# Mutational analysis of a minibinder against a phage tail protein

The target is a phage tail protein.

Target sequence: MSKLSALQGKSKTYNIGGIDLELKPLTVEEMELFSIDTDASAAEQMESSKKLIAKVLKNSVPDATDEEISSVSLEHLAPLMEAIMELHKMSEGDNKMQKVKDVIAARTTQEKSN

Starting binder sequence: SAERLRKIREEQERIKEEIRRERREEIERARAALGPGAEEAVRKIKAKFSLLLRSSFIHYQAALAAEKKREEKEKEEEEENN

Co-folded model of the target and the binder:
Amino acid sequence: MSKLSALQGKSKTYNIGGIDLELKPLTVEEMELFSIDTDASAAEQMESSKKLIAKVLKNSVPDATDEEISSVSLEHLAPLMEAIMELHKMSEGDNKMQKVKDVIAARTTQEKSN
Amino acid sequence: SAERLRKIREEQERIKEEIRRERREEIERARAALGPGAEEAVRKIKAKFSLLLRSSFIHYQAALAAEKKREEKEKEEEEENN
Repeated sequence: MSKLSALQGKSKTYNIGGIDLELKPLTVEEMELFSIDTDASAAEQMESSKKLIAKVLKNSVPDATDEEISSVSLEHLAPLMEAIMELHKMSEGDNKMQKVKDVIAARTTQEKSN
Repeated sequence: SAERLRKIREEQERIKEEIRRERREEIERARAALGPGAEEAVRKIKAKFSLLLRSSFIHYQAALAAEKKREEKEKEEEEENN
């Protein structure tokens, strides 16, 4: 078990909605199962995104029920997705990727500006 | 209001196009660098950008919901003042 966990990348703990969650990264195969075209409908994109988050949560919190996972509010899905991206090191070593990630995150943290 | 909602939707379209462009460029670089051996790197690139796309969609939906909630609060305050 310990040898294989080194190949799967390291888990990390994130505070989401006041709860500390230890999250395990997905494999490339798992991420590919949830791939979807940018041209998919909004409903299909949301469903695929929820399925990916649910897979991470099921792997990371194995005693969570499907009902608990499916009831996670949209307010918490955004910071969960940010944690999942950080866990998979999506922005390391690539300034263009980090800029896109920062633009995405800023959409949900708009403080007024003047 | 409708203007702010429209800007949120337009920003999402800009982000999707930027993701498509960056993905294409990164795949092209991988194939140029690795030639016939690039397919594993391409799979990883596609998985990476698919995750980024999902994040953009979740944040887009959260931004829409927050704006609609703000509009509802503003209407309630105006009705109480009238």

All structures are computed, and whether a mutation strengthens, weakens or maintains binding is a prediction, not a measurement.

## The interface rim and target Ile104 and Arg107

Variant 1 combines the binder mutations p.Glu11Asp, p.Arg43Lys, p.Leu53Ala and p.Ala65Gln, and predicted binding is essentially unchanged. The shorter Asp11 and Ala53 only graze target Arg107 and Thr38, respectively, while Lys43 touches target Glu32 without the former salt bridge. Gln65 settles against target Leu74, possibly offsetting these losses. The starting binder remains the working design.

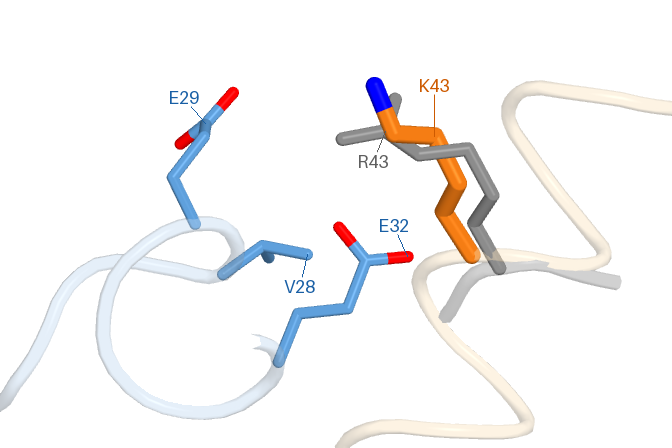
Close-up of p.Arg43Lys with target Val28, Glu29 and Glu32, showing the old side chain in gray, the new one in orange and target residues in blue. In every panel, a dashed line is a polar contact in that particular model; the text follows the consensus of the predictions, so the two can differ.

Variant 2, p.Ser56Ala, is predicted to strengthen binding. Both side chains in this helix 2 position rest against target Ile104, but alanine probably suits that nonpolar neighbor better and also favors a helix. Nearby, binder Arg54 gains hydrogen bonds to target Ser48 and Ser49. This variant becomes the working design.

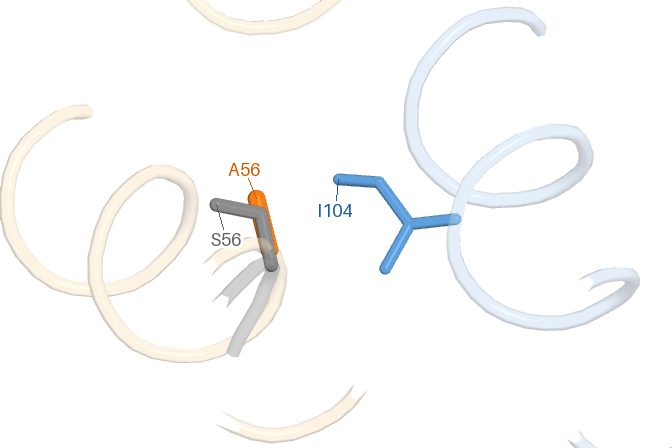
p.Ser56Ala beside target Ile104.

Variant 3, p.Gln12His in helix 1, leaves predicted binding about the same. Histidine takes over the hydrogen bond that glutamine makes to target Arg107, which may explain the tolerance. The mutation is not carried forward.

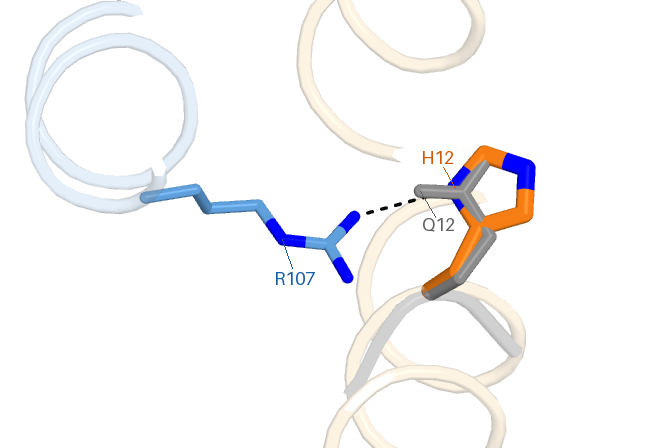
p.Gln12His beside target Arg107.

Variant 4, p.Glu22Leu, is computed to be neutral and is not retained. Like glutamate, leucine lies against target Lys96, suggesting that this helix 1 contact does not depend on a negative charge.

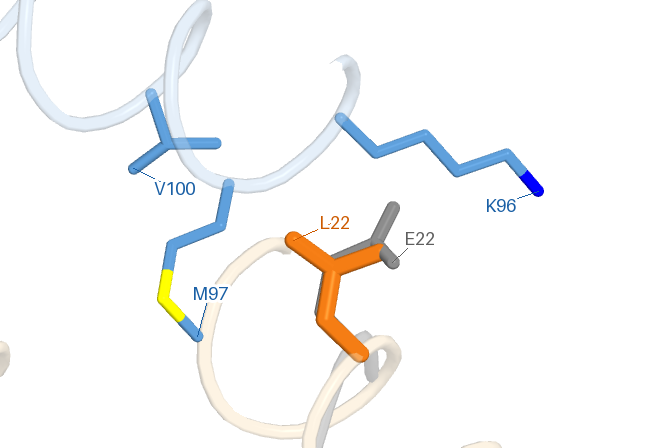
p.Glu22Leu with target Lys96, Met97 and Val100.

## Helix 2 around target Met46

With p.Phe57Asn in variant 5, the modelled interface deteriorates. The phenylalanine ring covers target Ile36, Ala42, Gln45 and Met46, whereas asparagine leaves Ile36 and only skims the others. Lost nonpolar burial, with little to replace it in this context, is the likely cost. The working design keeps Phe57.

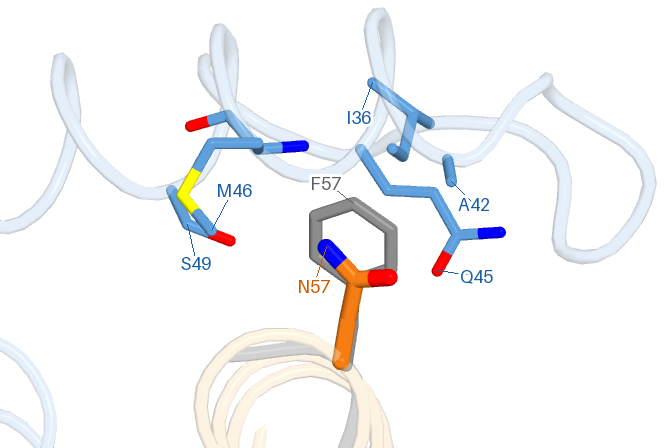
p.Phe57Asn with target Ile36, Ala42, Gln45 and Met46.

Variant 6, p.Gln61His, is predicted to weaken binding greatly and is discarded. Glutamine spans target Met46 and Leu74, but histidine reaches only Met46. The stiffer ring may fit this space poorly, although that lost contact hardly explains so large a drop.

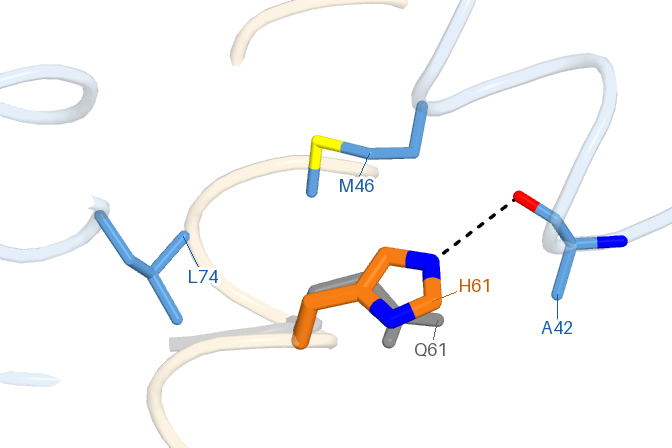
p.Gln61His with target Ala42, Met46 and Leu74.

Variant 7 carries p.Glu26Lys, p.Arg54Phe, p.Phe57Asn and p.Ala62Leu, and predicted binding is improved. In helix 1, Lys26 replaces a like-charge encounter with target Asp94 by a salt bridge. Phe54 gives up the arginine's hydrogen bonds and lays its ring against target Phe34, Ile36, Gln45, Ser48, Ser49 and Leu52. Asn57 now hydrogen-bonds to the backbone of target Ala42, and Leu62 extends the alanine's contact with target Leu74 to Glu75 and Thr108.

No single mutation can be credited. Because p.Phe57Asn alone is computed to be unfavorable, its companions either outweigh it or change its setting, perhaps by supplying a ring one helical turn away. All four enter the working design.

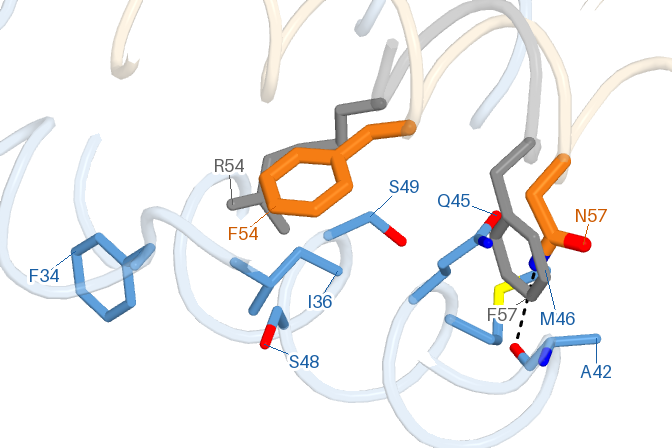
p.Arg54Phe and p.Phe57Asn with target Phe34, Ile36, Ala42, Gln45, Met46, Ser48 and Ser49.

In variant 8, p.Ile58Val, predicted binding is sharply reduced. Valine still meets target Leu77, Ala78 and Met81 but no longer reaches Met46, and binder Asn57 loses its hydrogen bond to target Ala42. Removing one methylene group apparently underfills this hydrophobic site and unsettles its neighbors. Ile58 stays.

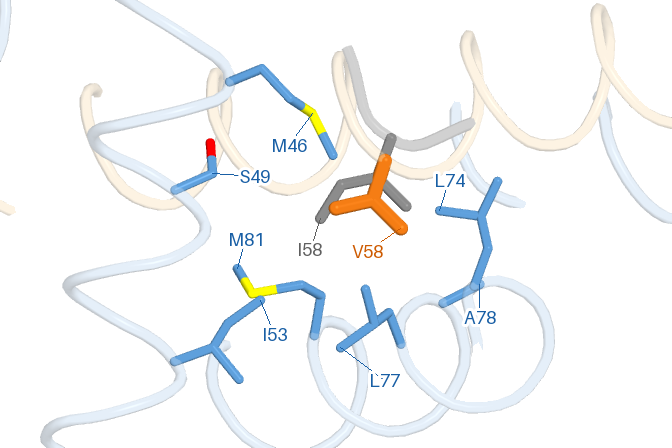
p.Ile58Val with target Met46, Leu77, Ala78 and Met81.

## Both binder helices and the face around target Ile104

Variant 9, with p.Arg14Met, p.Glu22Gln, p.Ala47Gly and p.Leu52Ile, is computed to be highly unfavorable and is dropped. No reliable binding arrangement emerges, so new contacts cannot be assessed. In the working design, Arg14 has no stable partner, Glu22 touches target Lys96, Ala47 makes only light contact, and Leu52 nestles against target Val100, Lys101 and Ile104. A helix-destabilizing glycine or a misfitting β-branched isoleucine could be responsible, but neither is isolated.

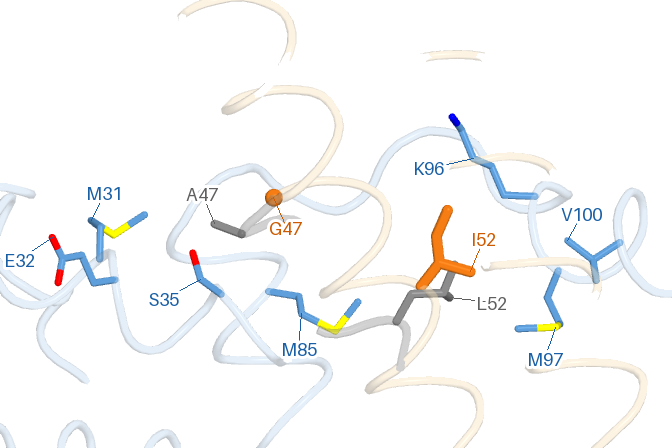
p.Leu52Ile and p.Ala47Gly with target Met31, Glu32, Ser35, Met85, Met97 and Val100.

Variant 10, p.His59Gln, reduces predicted binding. Histidine hydrogen-bonds to target Glu82 and Thr108 while contacting Ala78, Ile104 and Ala105. Glutamine retains only nonbonded contact with Ile104 and Thr108, suggesting that the ring's combination of shape and polar atoms matters. The working design keeps His59.

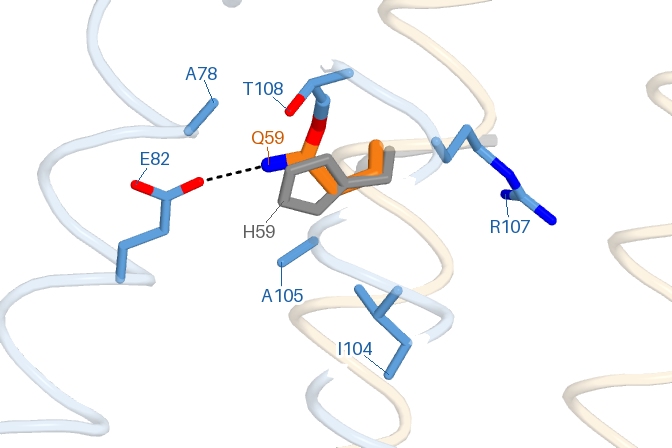
p.His59Gln with target Ala78, Glu82, Ile104, Ala105 and Thr108.

The modelled interface also deteriorates in variant 11, which combines p.Arg14Lys, p.Glu18Asp, p.Phe54Met and p.Asn57Thr. Neither Lys14 nor Asp18 holds a steady contact. Met54 reaches target Met81 but leaves Ile36 and Gln45, and Thr57 gains target Met46 while losing the backbone hydrogen bond to Ala42. Binder Gln12 also loses its hydrogen bond to target Arg107. Any of these losses may contribute, and none of the mutations is kept.

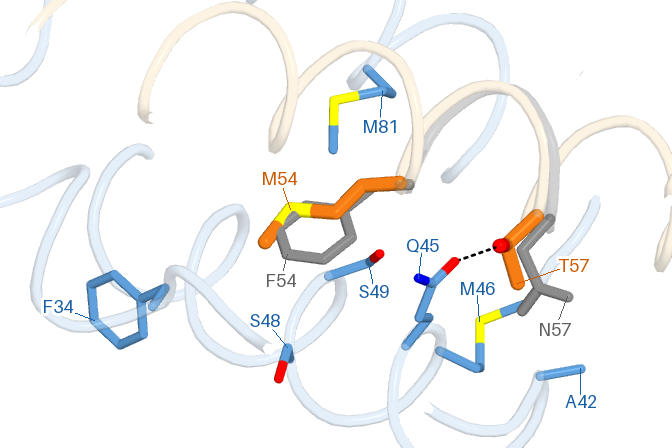
p.Phe54Met and p.Asn57Thr with target Phe34, Ala42, Gln45, Met46, Ser49 and Met81.

Variant 12 introduces p.Glu22Asp, p.Phe54Met, p.Ala56Glu and p.Leu62Asp, which together are predicted to weaken binding. Asp22 brings negative charge close to target Asp94, Met54 again trades target Gln45 for Met81, and Asp62 loses the leucine's contacts with target Leu74 and Glu75. Glu56 forms a salt bridge with target Arg107 but also places a charge beside the nonpolar Ile104. The new ion pair apparently cannot compensate for the rest, and the working design stands.

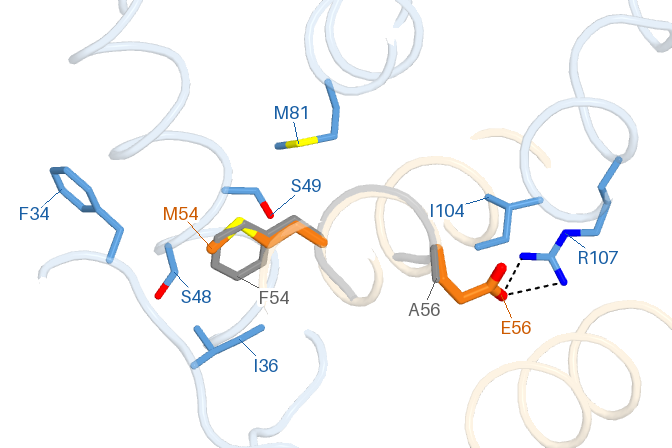
p.Phe54Met and p.Ala56Glu with target Phe34, Ile36, Met81, Ile104 and Arg107.

For variant 13, comprising p.Ile15Val, p.Leu52Val, p.Asn57Leu and p.Leu62Ile, predicted binding falls steeply. The binder cannot be placed dependably on the target. The valines shorten side chains that normally meet target Ile104, Leu57 lacks a side-chain donor for the Ala42 backbone, and Ile62 reshapes the residue facing target Leu74. As in variant 9, binder position 52 becomes β-branched, which is suggestive but does not establish the cause. The set is discarded.

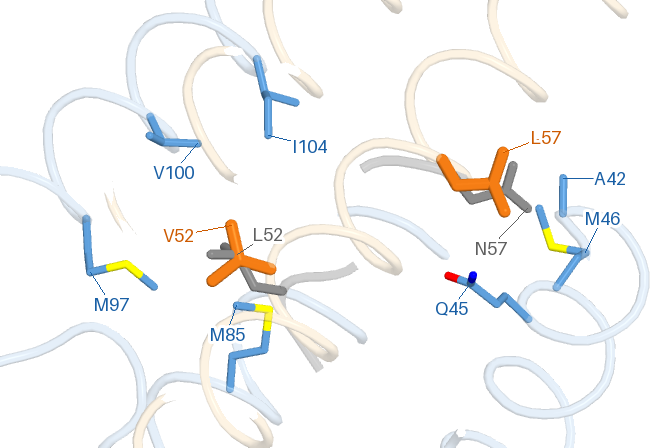
p.Leu52Val and p.Asn57Leu with target Ala42, Gln45, Met46, Val100 and Ile104.

## Around target Ser35, Thr38, Glu82, Met97 and Arg107

Variant 14, p.Lys46Phe in helix 2, is computed to be strongly unfavorable and is not adopted. Lysine only brushes target Ser35, and phenylalanine only brushes target Phe34. Binder Arg43, Ser50 and Leu51 lose contact with target Glu32, Ser35 and Met90, respectively. This points to an indirect shift, since the mutated residue's own contacts do not explain the result.

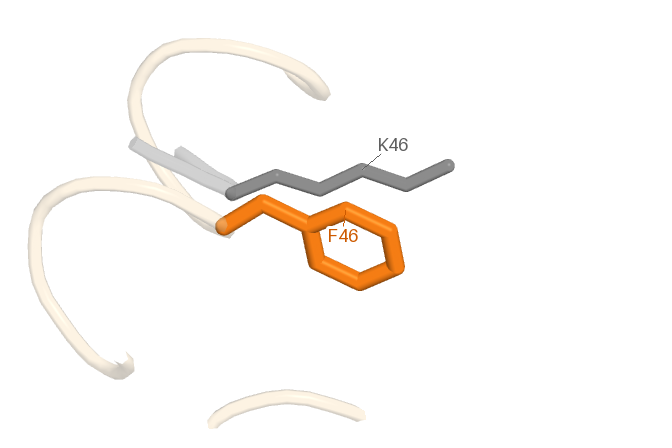
p.Lys46Phe, with no target residue near enough to be drawn.

Predicted binding is about unchanged in variant 15, p.Ser55Tyr. Serine hydrogen-bonds to target Glu82 and touches Met85; tyrosine does both and also reaches target Met81, Lys101, Ile104 and Ala105. However, binder His59 loses its own hydrogen bond to Glu82, which may cancel the benefit of the added surface. Ser55 is retained.

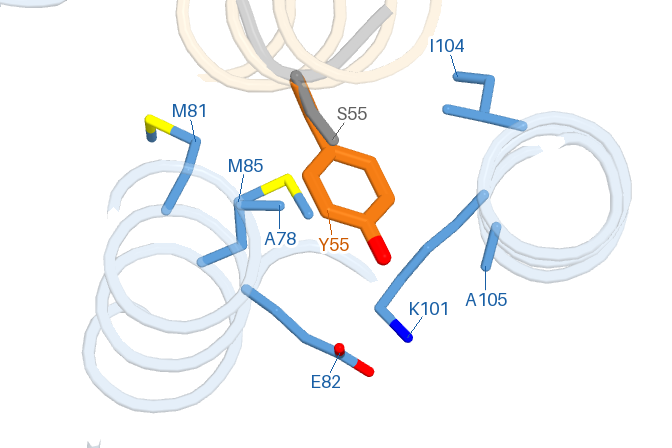
p.Ser55Tyr with target Met81, Glu82, Met85, Lys101, Ile104 and Ala105.

Variant 16, p.Arg23Val, makes no clear difference to predicted binding and is not carried forward. Both side chains lie at the fringe of target Thr38, so this helix 1 position probably contributes little.

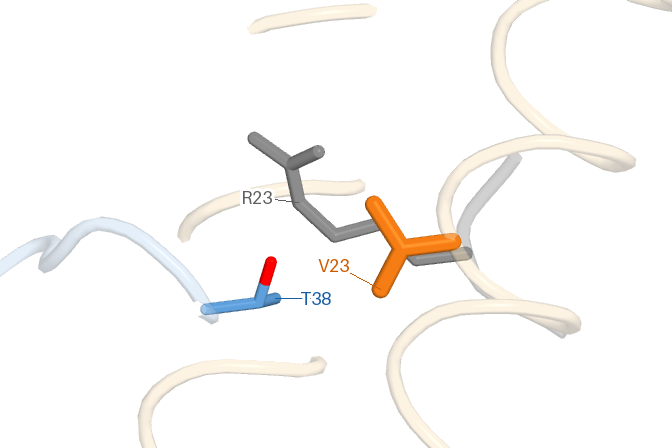
p.Arg23Val beside target Thr38.

The modelled interface deteriorates markedly with p.Phe49Tyr in variant 17. Both rings contact target Met97, but binder Arg20 loses its salt bridge to target Asp39, and binder Ser50 and Phe54 draw away from target Ser35 and Gln45. The added hydroxyl may be hard to accommodate, though the preserved Met97 contact offers no direct explanation. Phe49 stays.

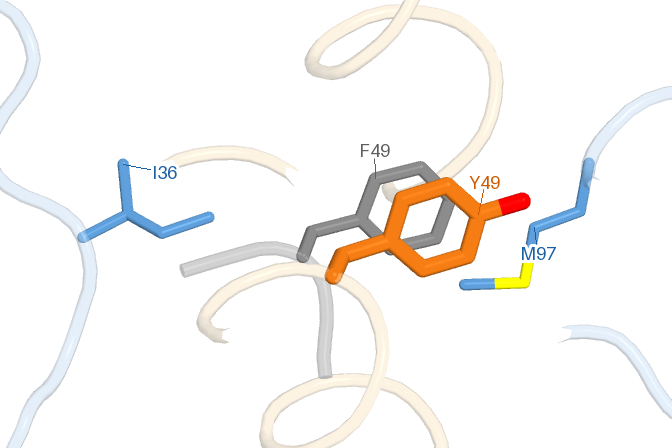
p.Phe49Tyr with target Ile36 and Met97.

Variant 18, p.Gln12Glu, is predicted to weaken binding severely and is not kept. No trustworthy complex is obtained, although glutamate might be expected to pair with target Arg107, the glutamine's hydrogen-bond partner. The contacts cannot explain this. Since histidine is tolerated in variant 3, the negative charge may be the difficulty, perhaps through repulsion from the binder's own neighboring glutamates.

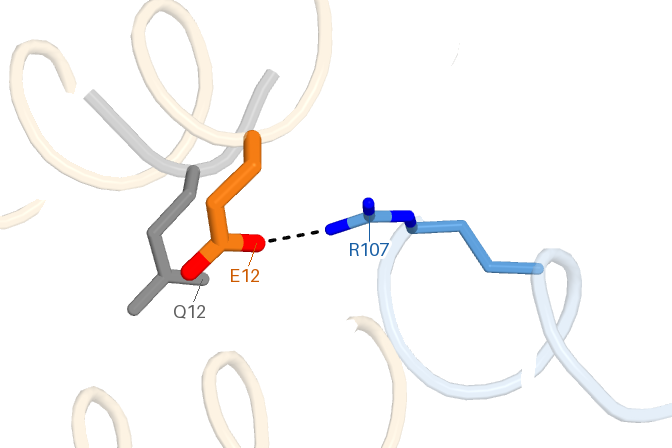
p.Gln12Glu beside target Arg107.

## The complete interface

The best design overall is variant 7, which carries p.Glu26Lys, p.Arg54Phe, p.Ser56Ala, p.Phe57Asn and p.Ala62Leu. Its predicted binding is greatly improved over the start, and its interface is modelled with confidence.

Final binder sequence: SAERLRKIREEQERIKEEIRRERREKIERARAALGPGAEEAVRKIKAKFSLLLFSANIHYQLALAAEKKREEKEKEEEEENN

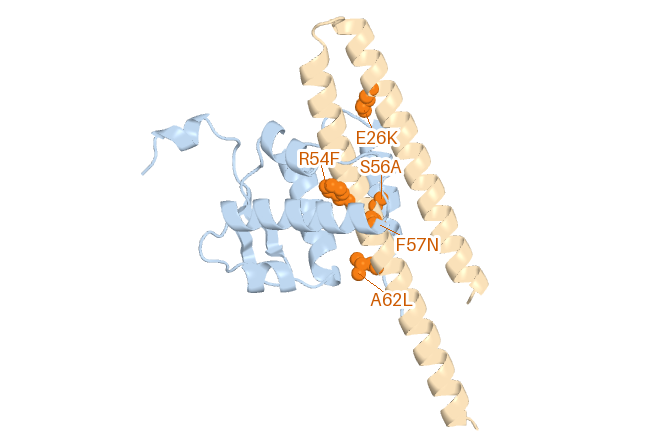
The whole final complex, with the target in pale blue, the binder in pale orange and side chains that differ from the start as orange spheres.

The predictions favor a closely fitted, largely nonpolar face on binder helix 2. Single mutations support a full-length isoleucine at binder position 58 against target Met46, Leu77 and Met81, a small alanine at 56 against target Ile104, and phenylalanine at 49 against target Met97. They also support histidine at 59, linking target Glu82 and Thr108, and glutamine at 61, spanning target Met46 and Leu74.

Combined mutations, which give less certain evidence, favor keeping binder Leu52 and pairing an aromatic ring at 54 with asparagine at 57, leucine at 62 and lysine at 26 opposite target Asp94. On helix 1, glutamine or histidine at 12 suits target Arg107, while positions 22 and 23 tolerate leucine and valine, respectively.

The predictions argue against shortening binder Ile58, removing the ring at 57 without accompanying changes, and placing glutamate at 12, phenylalanine at 46, tyrosine at 49, glutamine at 59 or histidine at 61. β-branched residues at 52 are suspect. Extra contact surface or a new salt bridge does not by itself ensure better predicted binding when established contacts are lost.